Client: This site on an acyl-CoA thioesterase from Spirochaetales poses a mixed chemical problem. A helix presents greasy side chains among charged ones, and a nearby strand offers backbone hydrogen bonds. How does a minibinder cover the first kind of surface while satisfying the polar groups?

The target sequence: MDNYNLVRPEHLNHHGTLFGGQLLSWVDECAWMAATRDFPKYSFVTRAMDKIEFKHAVQNGSILKFHSKKFRVGSSSVTYLVEVYEDNRSLNKEILAFSTTVTFVSVDVDGSKIAIEF

The starting binder, 94 residues long: GEILEILSFKHGSANVYIVLQKDKGDDGKDEYSAFIVFLRNGKPSYNFQKFEDKKEQEEFYKDLKDKAKFSPKDNLEEVKKEAEKRSEERKALR

Structure prediction before any mutation:
Amino acid sequence: MDNYNLVRPEHLNHHGTLFGGQLLSWVDECAWMAATRDFPKYSFVTRAMDKIEFKHAVQNGSILKFHSKKFRVGSSSVTYLVEVYEDNRSLNKEILAFSTTVTFVSVDVDGSKIAIEF
Amino acid sequence: GEILEILSFKHGSANVYIVLQKDKGDDGKDEYSAFIVFLRNGKPSYNFQKFEDKKEQEEFYKDLKDKAKFSPKDNLEEVKKEAEKRSEERKALR
């Protein structure tokens, strides 16, 4: 599942590159949309992000592609691999800038874990 | 672009809005997308998704309609305006 964002001045840190917190927020949102599409009967809360790899700093004005792929399905959890590509117009290609896995837990209206039924 | 449908959900303390859109591409063919807003404590976050065709877009929202039926209708005009203003991001997806 692919999602896109444009890096704008309000997204930058004081060094003029994309703020890591903003990037992580977008990653969480994109993974959540993938989980919601794949498992529309369930509600998810983010449990963890791990194996975080910042490959390079992201510049103002970059177009980011968030590629979310179902990585693992547990009894009450799902894990998505999210890869973030920066569009490099000088090289006419997409360059991997960031990757992580995002794990969601399925919950009921009270916030208690519920099993995912296939 | 033309707004076809808006779905809304609660996600924790956030309202999530999915604006389903149709545009004409440079070749005159219809292009299908979603503009997605996460609104938490008055702070918006925006996302775009492209679909291969109308069928993929319809399958995306078909199962979400039941999830959305008890959802808030607040902020719909603001969300529509923002979806229309984000033309640069849609052009970049071409």

Consultant: Every structure and verdict on binding here comes from computation rather than experiment. In the starting model, the binder's fourth strand pairs with the target around Tyr4 and Asn5. Its sheet and first helix face the target helix bearing Glu29, Trp32, Met33, Thr36 and Arg37, while its second helix reaches target Tyr4, Leu6 and Arg8. Each candidate is made from, and compared with, the best design so far, which I call the reference.

Client: What does K69T, in a binder loop, do?

Consultant: It is predicted to be harmless but brings no gain, so the reference stays. Neither lysine nor threonine keeps a contact with the target.

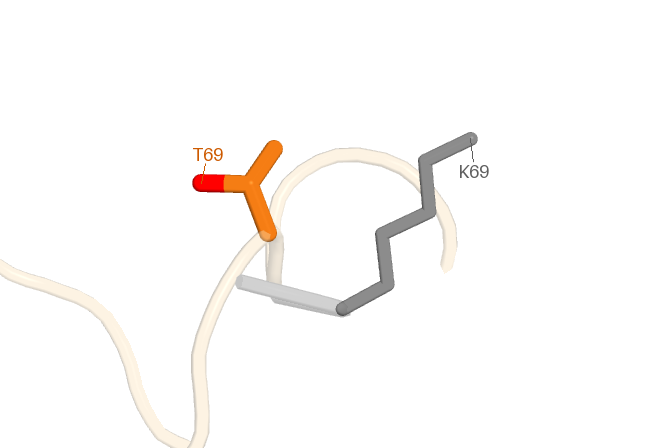
K69T, with the old side chain gray and the new one orange; target residues, blue in these close-ups, are too distant to be drawn here. Only one of the repeated predictions is pictured each time, with dashes for its possible hydrogen bonds; the text follows the consensus of the predictions, so the two can differ.

Client: And F38A, on the third strand?

Consultant: It scores far below the reference. Binder Phe38 lies against target Glu29, Trp32 and Met33, and with alanine the binder cannot be placed reliably. A methyl group presumably leaves too much of that surface uncovered.

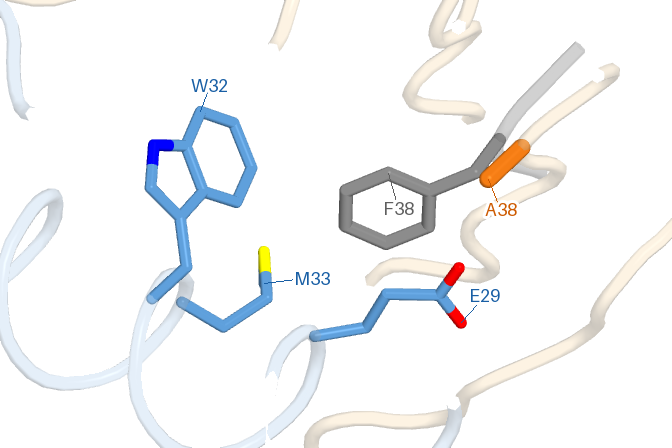
F38A beside target Glu29, Trp32 and Met33.

Client: What about H11K+Q49M, on the first and fourth strands?

Consultant: The pair is computed to be favorable and becomes the reference. Binder His11 touches and hydrogen-bonds to target Trp32. Lys11 still rests against that ring but forms a salt bridge with target Asp28, a job suited to a hydrocarbon stem with a charged tip. Binder Met49 contacts target Met1, as the glutamine does, with a less polar side chain. Binder Asn47 also switches its hydrogen bonding from target Asn5 and Glu29 to Asn3. Neither substitution can be credited separately.

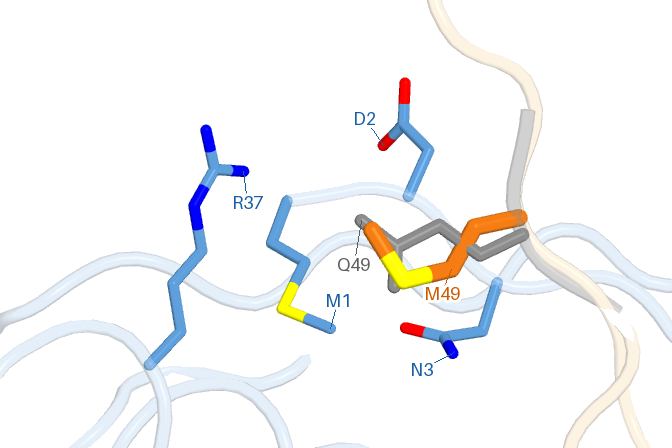
Q49M near target Met1, Asp2, Asn3 and Arg37.

Client: How does F38R fare?

Consultant: It is predicted to be very harmful. The phenyl contacts with target Glu29, Trp32 and Met33 give way to an uncertain binding mode. Arginine could in principle pair with the glutamate, but a flexible cation seems a poor replacement for the ring.

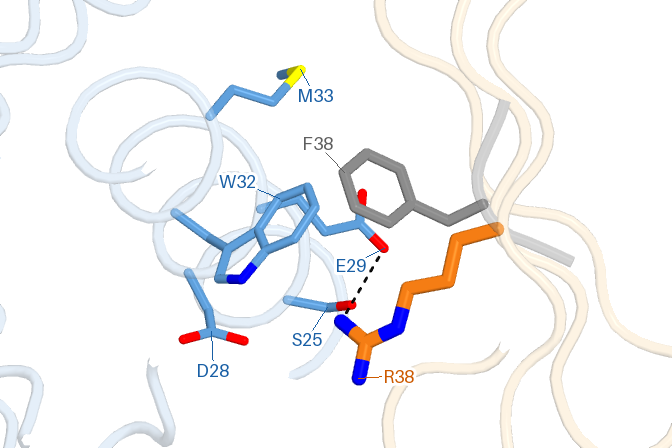
F38R with target Ser25, Asp28, Glu29, Trp32 and Met33.

Client: And I36V+F38Q, both on the third strand?

Consultant: This candidate scores far below the reference. Binder Val36 keeps the isoleucine's contact with target Met33, but Gln38 retains only target Glu29, losing Trp32 and Met33. Binder Asn47 also lets go of target Asn3, and new contacts elsewhere do not compensate. Losing the ring is the likely cause, though the smaller valine may contribute.

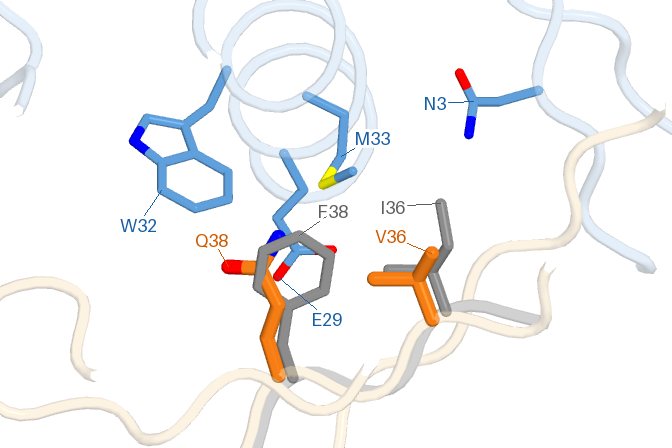
I36V+F38Q facing target Asn3, Glu29, Trp32 and Met33.

Client: What happens with L64S+K67N, in the first helix?

Consultant: It is computed to be strongly unfavorable. Binder Leu64 and Lys67 both lean on target Thr36, and neither replacement does. Ser64 only grazes target Pro40. Asn67 keeps the hydrogen bond to the target's Tyr42 backbone, adds one to Ser43 and touches Lys41. Extra polar contacts apparently cannot repay the lost nonpolar ones, but the two substitutions are confounded.

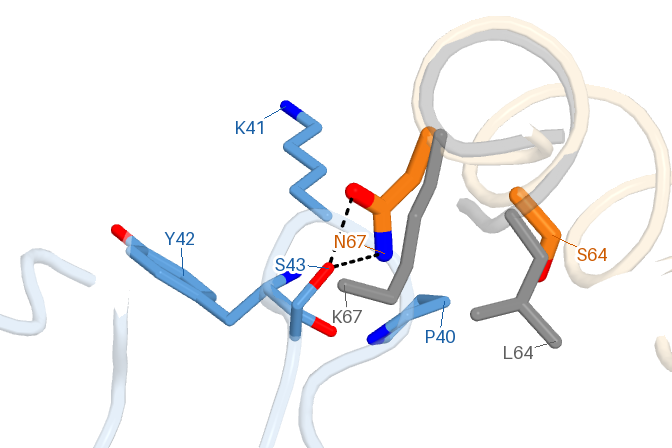
L64S+K67N, with the old binder laid onto the new pose, near target Pro40, Lys41, Tyr42 and Ser43.

Client: And E89S, in the second helix?

Consultant: It scores below the reference. Binder Glu89 forms a salt bridge with target Arg8, whereas serine has no lasting contact. The acid may be especially useful because binder Arg86 puts a like charge near that same arginine.

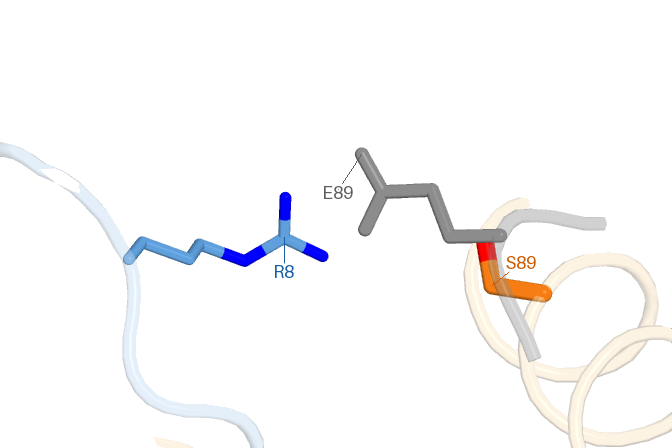
E89S opposite target Arg8.

Client: What of F35A, on the third strand?

Consultant: It scores level with the reference and is not kept. Neither side chain steadily engages the target. Binder Phe38 loses its contact with target Met33, at no evident cost.

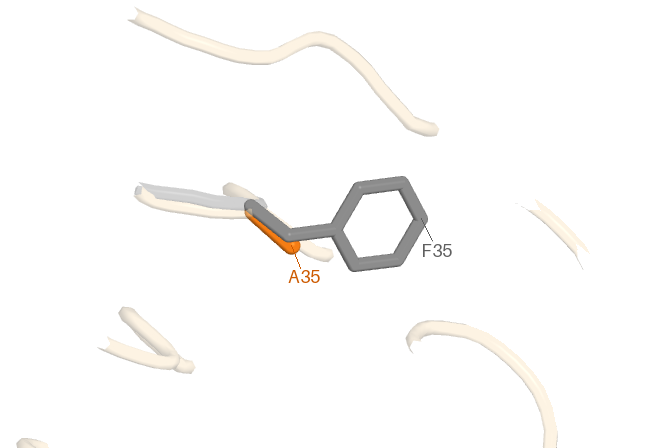
F35A, with no target residue close enough to draw.

Client: What does K69T do on the present reference?

Consultant: Again it is predicted to be harmless, and it is not carried forward. The position still has no steady partner, and a new contact between binder Leu64 and target Arg37 makes no clear difference.

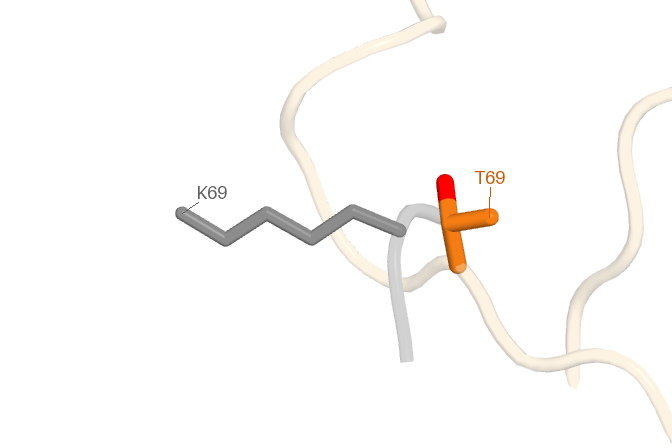
K69T, with no target residue within drawing range.

Client: And F38A on this reference?

Consultant: It is computed to be strongly unfavorable here too. Without the ring against target Glu29, Trp32 and Met33, no dependable pose emerges, even with binder Lys11 and Met49 present.

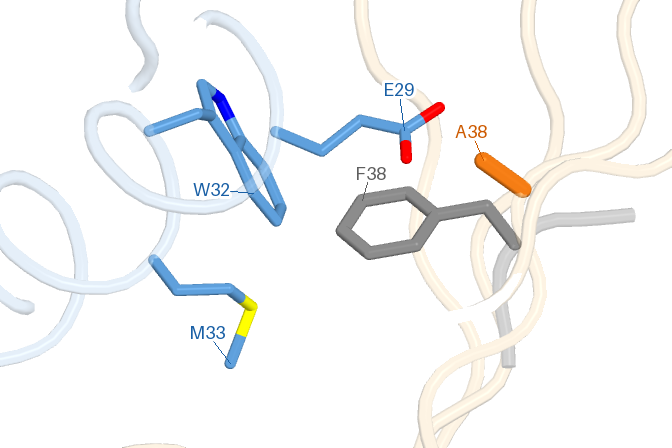
F38A alongside target Glu29, Trp32 and Met33.

Client: How about K67G, in the first helix?

Consultant: It is predicted to be helpful and becomes the reference. Glycine gives up the lysine's contact with target Thr36 and its hydrogen bond to the Tyr42 backbone, merely brushing Pro40 and Lys41. Meanwhile, binder Phe9 settles against target Trp32 and Thr36, and binder Leu64 against target Arg37. Removing the long side chain may let those residues seat better, but the glycine's own contacts do not explain the gain.

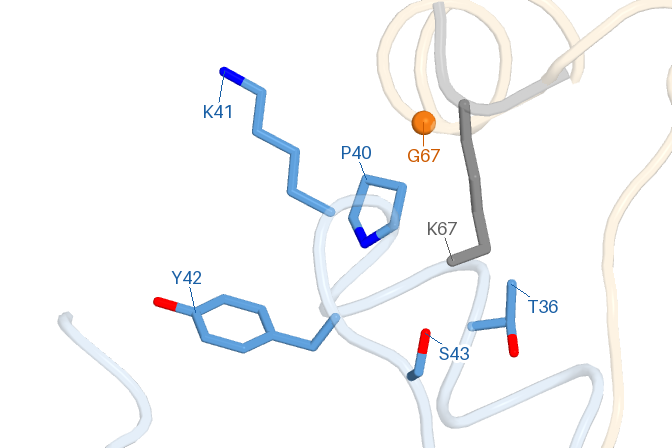
K67G near target Thr36, Pro40, Lys41, Tyr42 and Ser43.

Client: And D63S, a turn earlier in that helix?

Consultant: It scores below the reference. In the current model, binder Asp63 lies against target Arg37 and forms a salt bridge with it. Serine only skims Arg37 and Pro40, so the lost charge pair probably accounts for the drop.

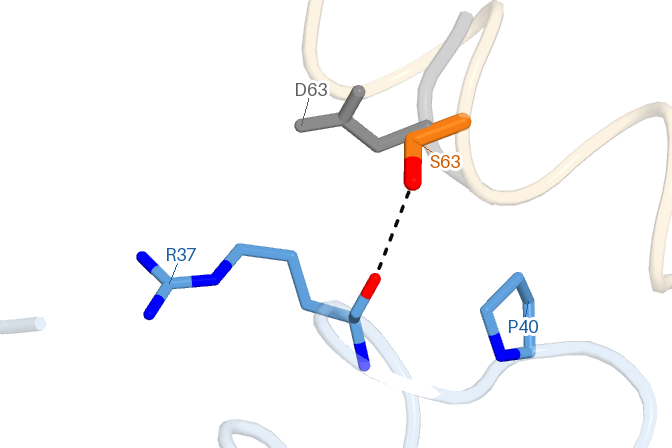
D63S beside target Arg37 and Pro40.

Client: What does V16F do on the second strand?

Consultant: It is predicted to be very harmful. Both valine and phenylalanine touch target Trp32, so the contacts give no explanation. Crowding by the larger ring is one possibility.

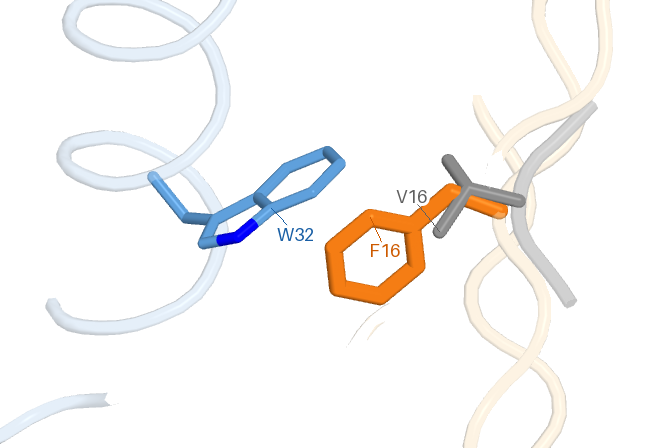
V16F next to target Trp32.

Client: And the charge reversal K10E, on the first strand?

Consultant: It is computed to be neutral, and the reference stays. Either residue makes only glancing contact with target Trp32, and neither forms a salt bridge to the target.

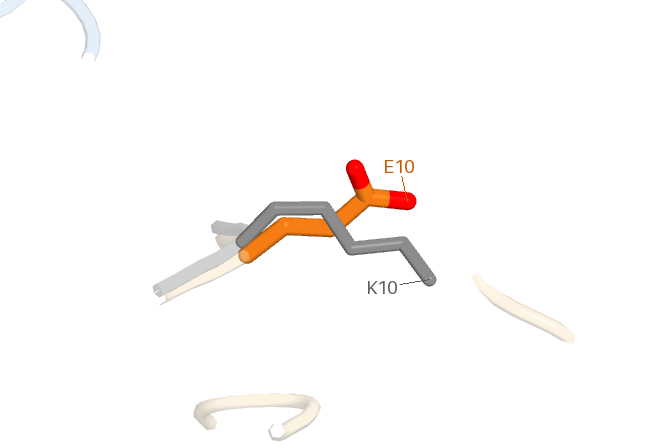
K10E, with no target residue near enough to show.

Client: How does F48W+N75E fare, on the fourth strand and second helix?

Consultant: It scores above the reference and replaces it. Binder Trp48 preserves the phenylalanine's backbone hydrogen bond with target Tyr4, and its broader ring adds contacts with target Tyr4, Asn5, Leu6 and Ile63. Binder Met49 also reaches target Asn3, and binder Leu93 shifts from target Tyr4 to Leu6. Position 75 has no steady contact before or after, so tryptophan is the likelier contributor, though it is not tested alone.

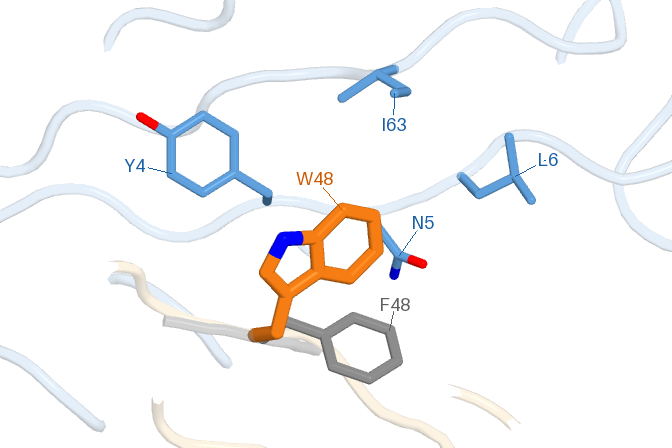
F48W among target Tyr4, Asn5, Leu6 and Ile63.

Client: And N47L, next door on the fourth strand?

Consultant: It is computed to be unfavorable. Binder Asn47 touches and hydrogen-bonds to target Asn3, whereas leucine meets target Glu29 and Cys30. Binder Trp48 also loses target Asn5, Leu6 and Ile63, suggesting that the asparagine helps hold its neighbor in position.

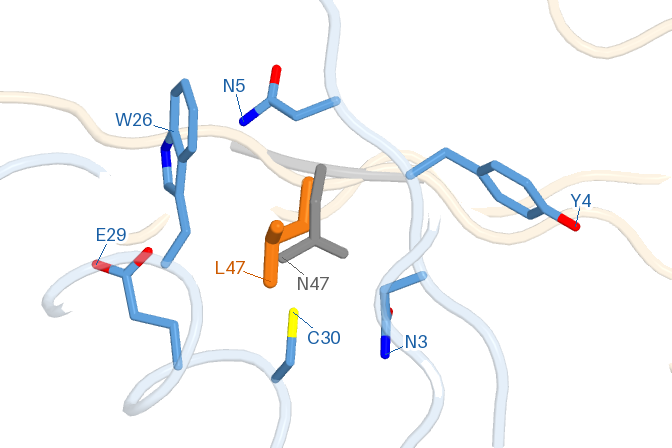
N47L with target Asn3, Tyr4, Asn5, Trp26, Glu29 and Cys30.

Client: What about K11D+W48L?

Consultant: That scores far below the reference. Binder Asp11 touches and hydrogen-bonds to target Trp32, but it cannot form the lysine's salt bridge with target Asp28. Binder Leu48 keeps the backbone bond to target Tyr4 while losing the indole's contacts. The bridge from binder Asp63 to target Arg37 disappears too. Any of these losses could contribute.

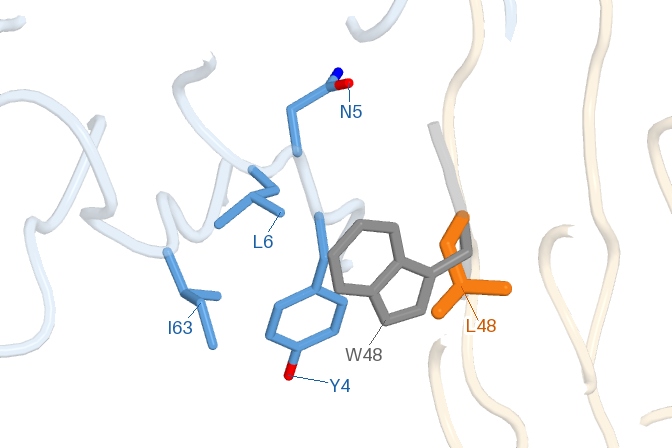
W48L beside target Tyr4, Asn5, Leu6 and Ile63.

Client: And F38W?

Consultant: It is predicted to be harmful, with a smaller drop than alanine or arginine causes. Tryptophan touches target Glu29 and Trp32, as phenylalanine now does, while binder Asn47 loses some contact with target Asn3. An aromatic ring seems to suit the position, with the larger one perhaps disturbing the fit.

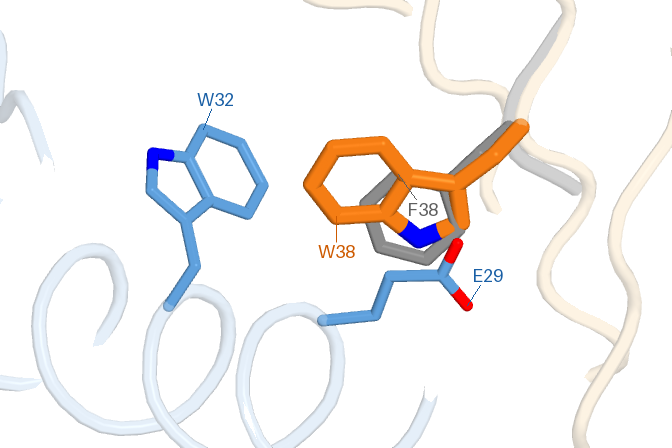
F38W against target Glu29 and Trp32.

Client: What happens with S45I+Y46F, on the fourth strand?

Consultant: The pair is computed to be strongly unfavorable. Binder Ser45 hydrogen-bonds to target Glu29, while isoleucine can only press against it. Binder Phe46 keeps the tyrosine's backbone hydrogen bond to target Asn5. Covering a carboxylate while removing its partner is a plausible cost, although loss of the tyrosine hydroxyl cannot be excluded.

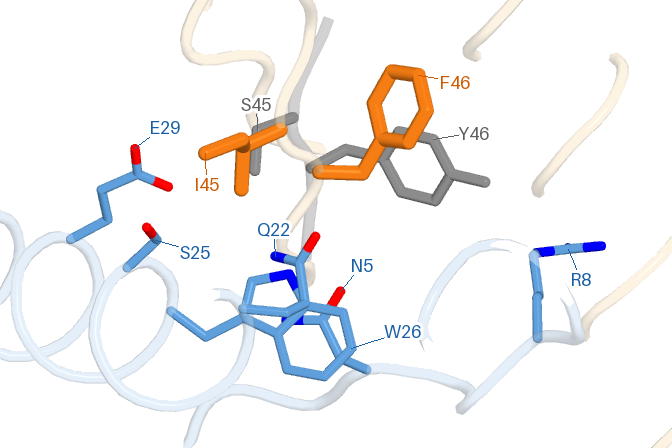
S45I+Y46F near target Asn5, Arg8, Gln22, Ser25, Trp26 and Glu29.

Client: Which design comes out best overall?

Consultant: The one carrying H11K+F48W+Q49M+K67G+N75E. It scores far above the start, and its interface is predicted with confidence.

Its sequence: GEILEILSFKKGSANVYIVLQKDKGDDGKDEYSAFIVFLRNGKPSYNWMKFEDKKEQEEFYKDLKDGAKFSPKDELEEVKKEAEKRSEERKALR

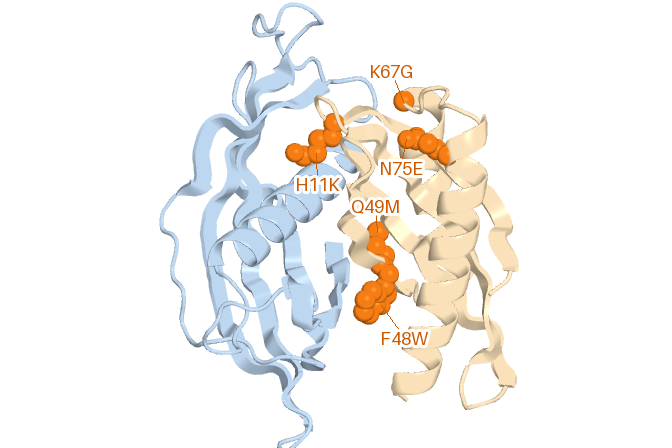
The final complex, with the target pale blue, the binder pale orange and side chains that differ from the start as orange spheres.

Client: So what does this target want from a binder?

Consultant: The predictions favor a closely fitted nonpolar surface over target Trp32, Met33 and Thr36. On the binder, that means phenylalanine at 38 and compact valine at 16, accompanied by Phe9, Ile18, Ile36 and Leu64, with glycine preferred to lysine at 67. Along the target's strand, they favor backbone pairing through binder positions 46 and 48 and a hydrogen-bonding Asn47. Binder Trp48, Met49 and Ser45 also appear suitable, though that evidence comes from paired substitutions.

Around this core, they favor complementary charges: binder Asp63 for target Arg37, Glu89 for target Arg8 and probably Lys11 for target Asp28. They disfavor removing or enlarging the ring at binder position 38, adding bulk at 16, neutralizing those binder acids, and trading the fourth strand's hydrogen-bonding side chains for greasy ones. The substitutions tried at binder positions 10, 35 and 69, which have little or no target contact, make little predicted difference.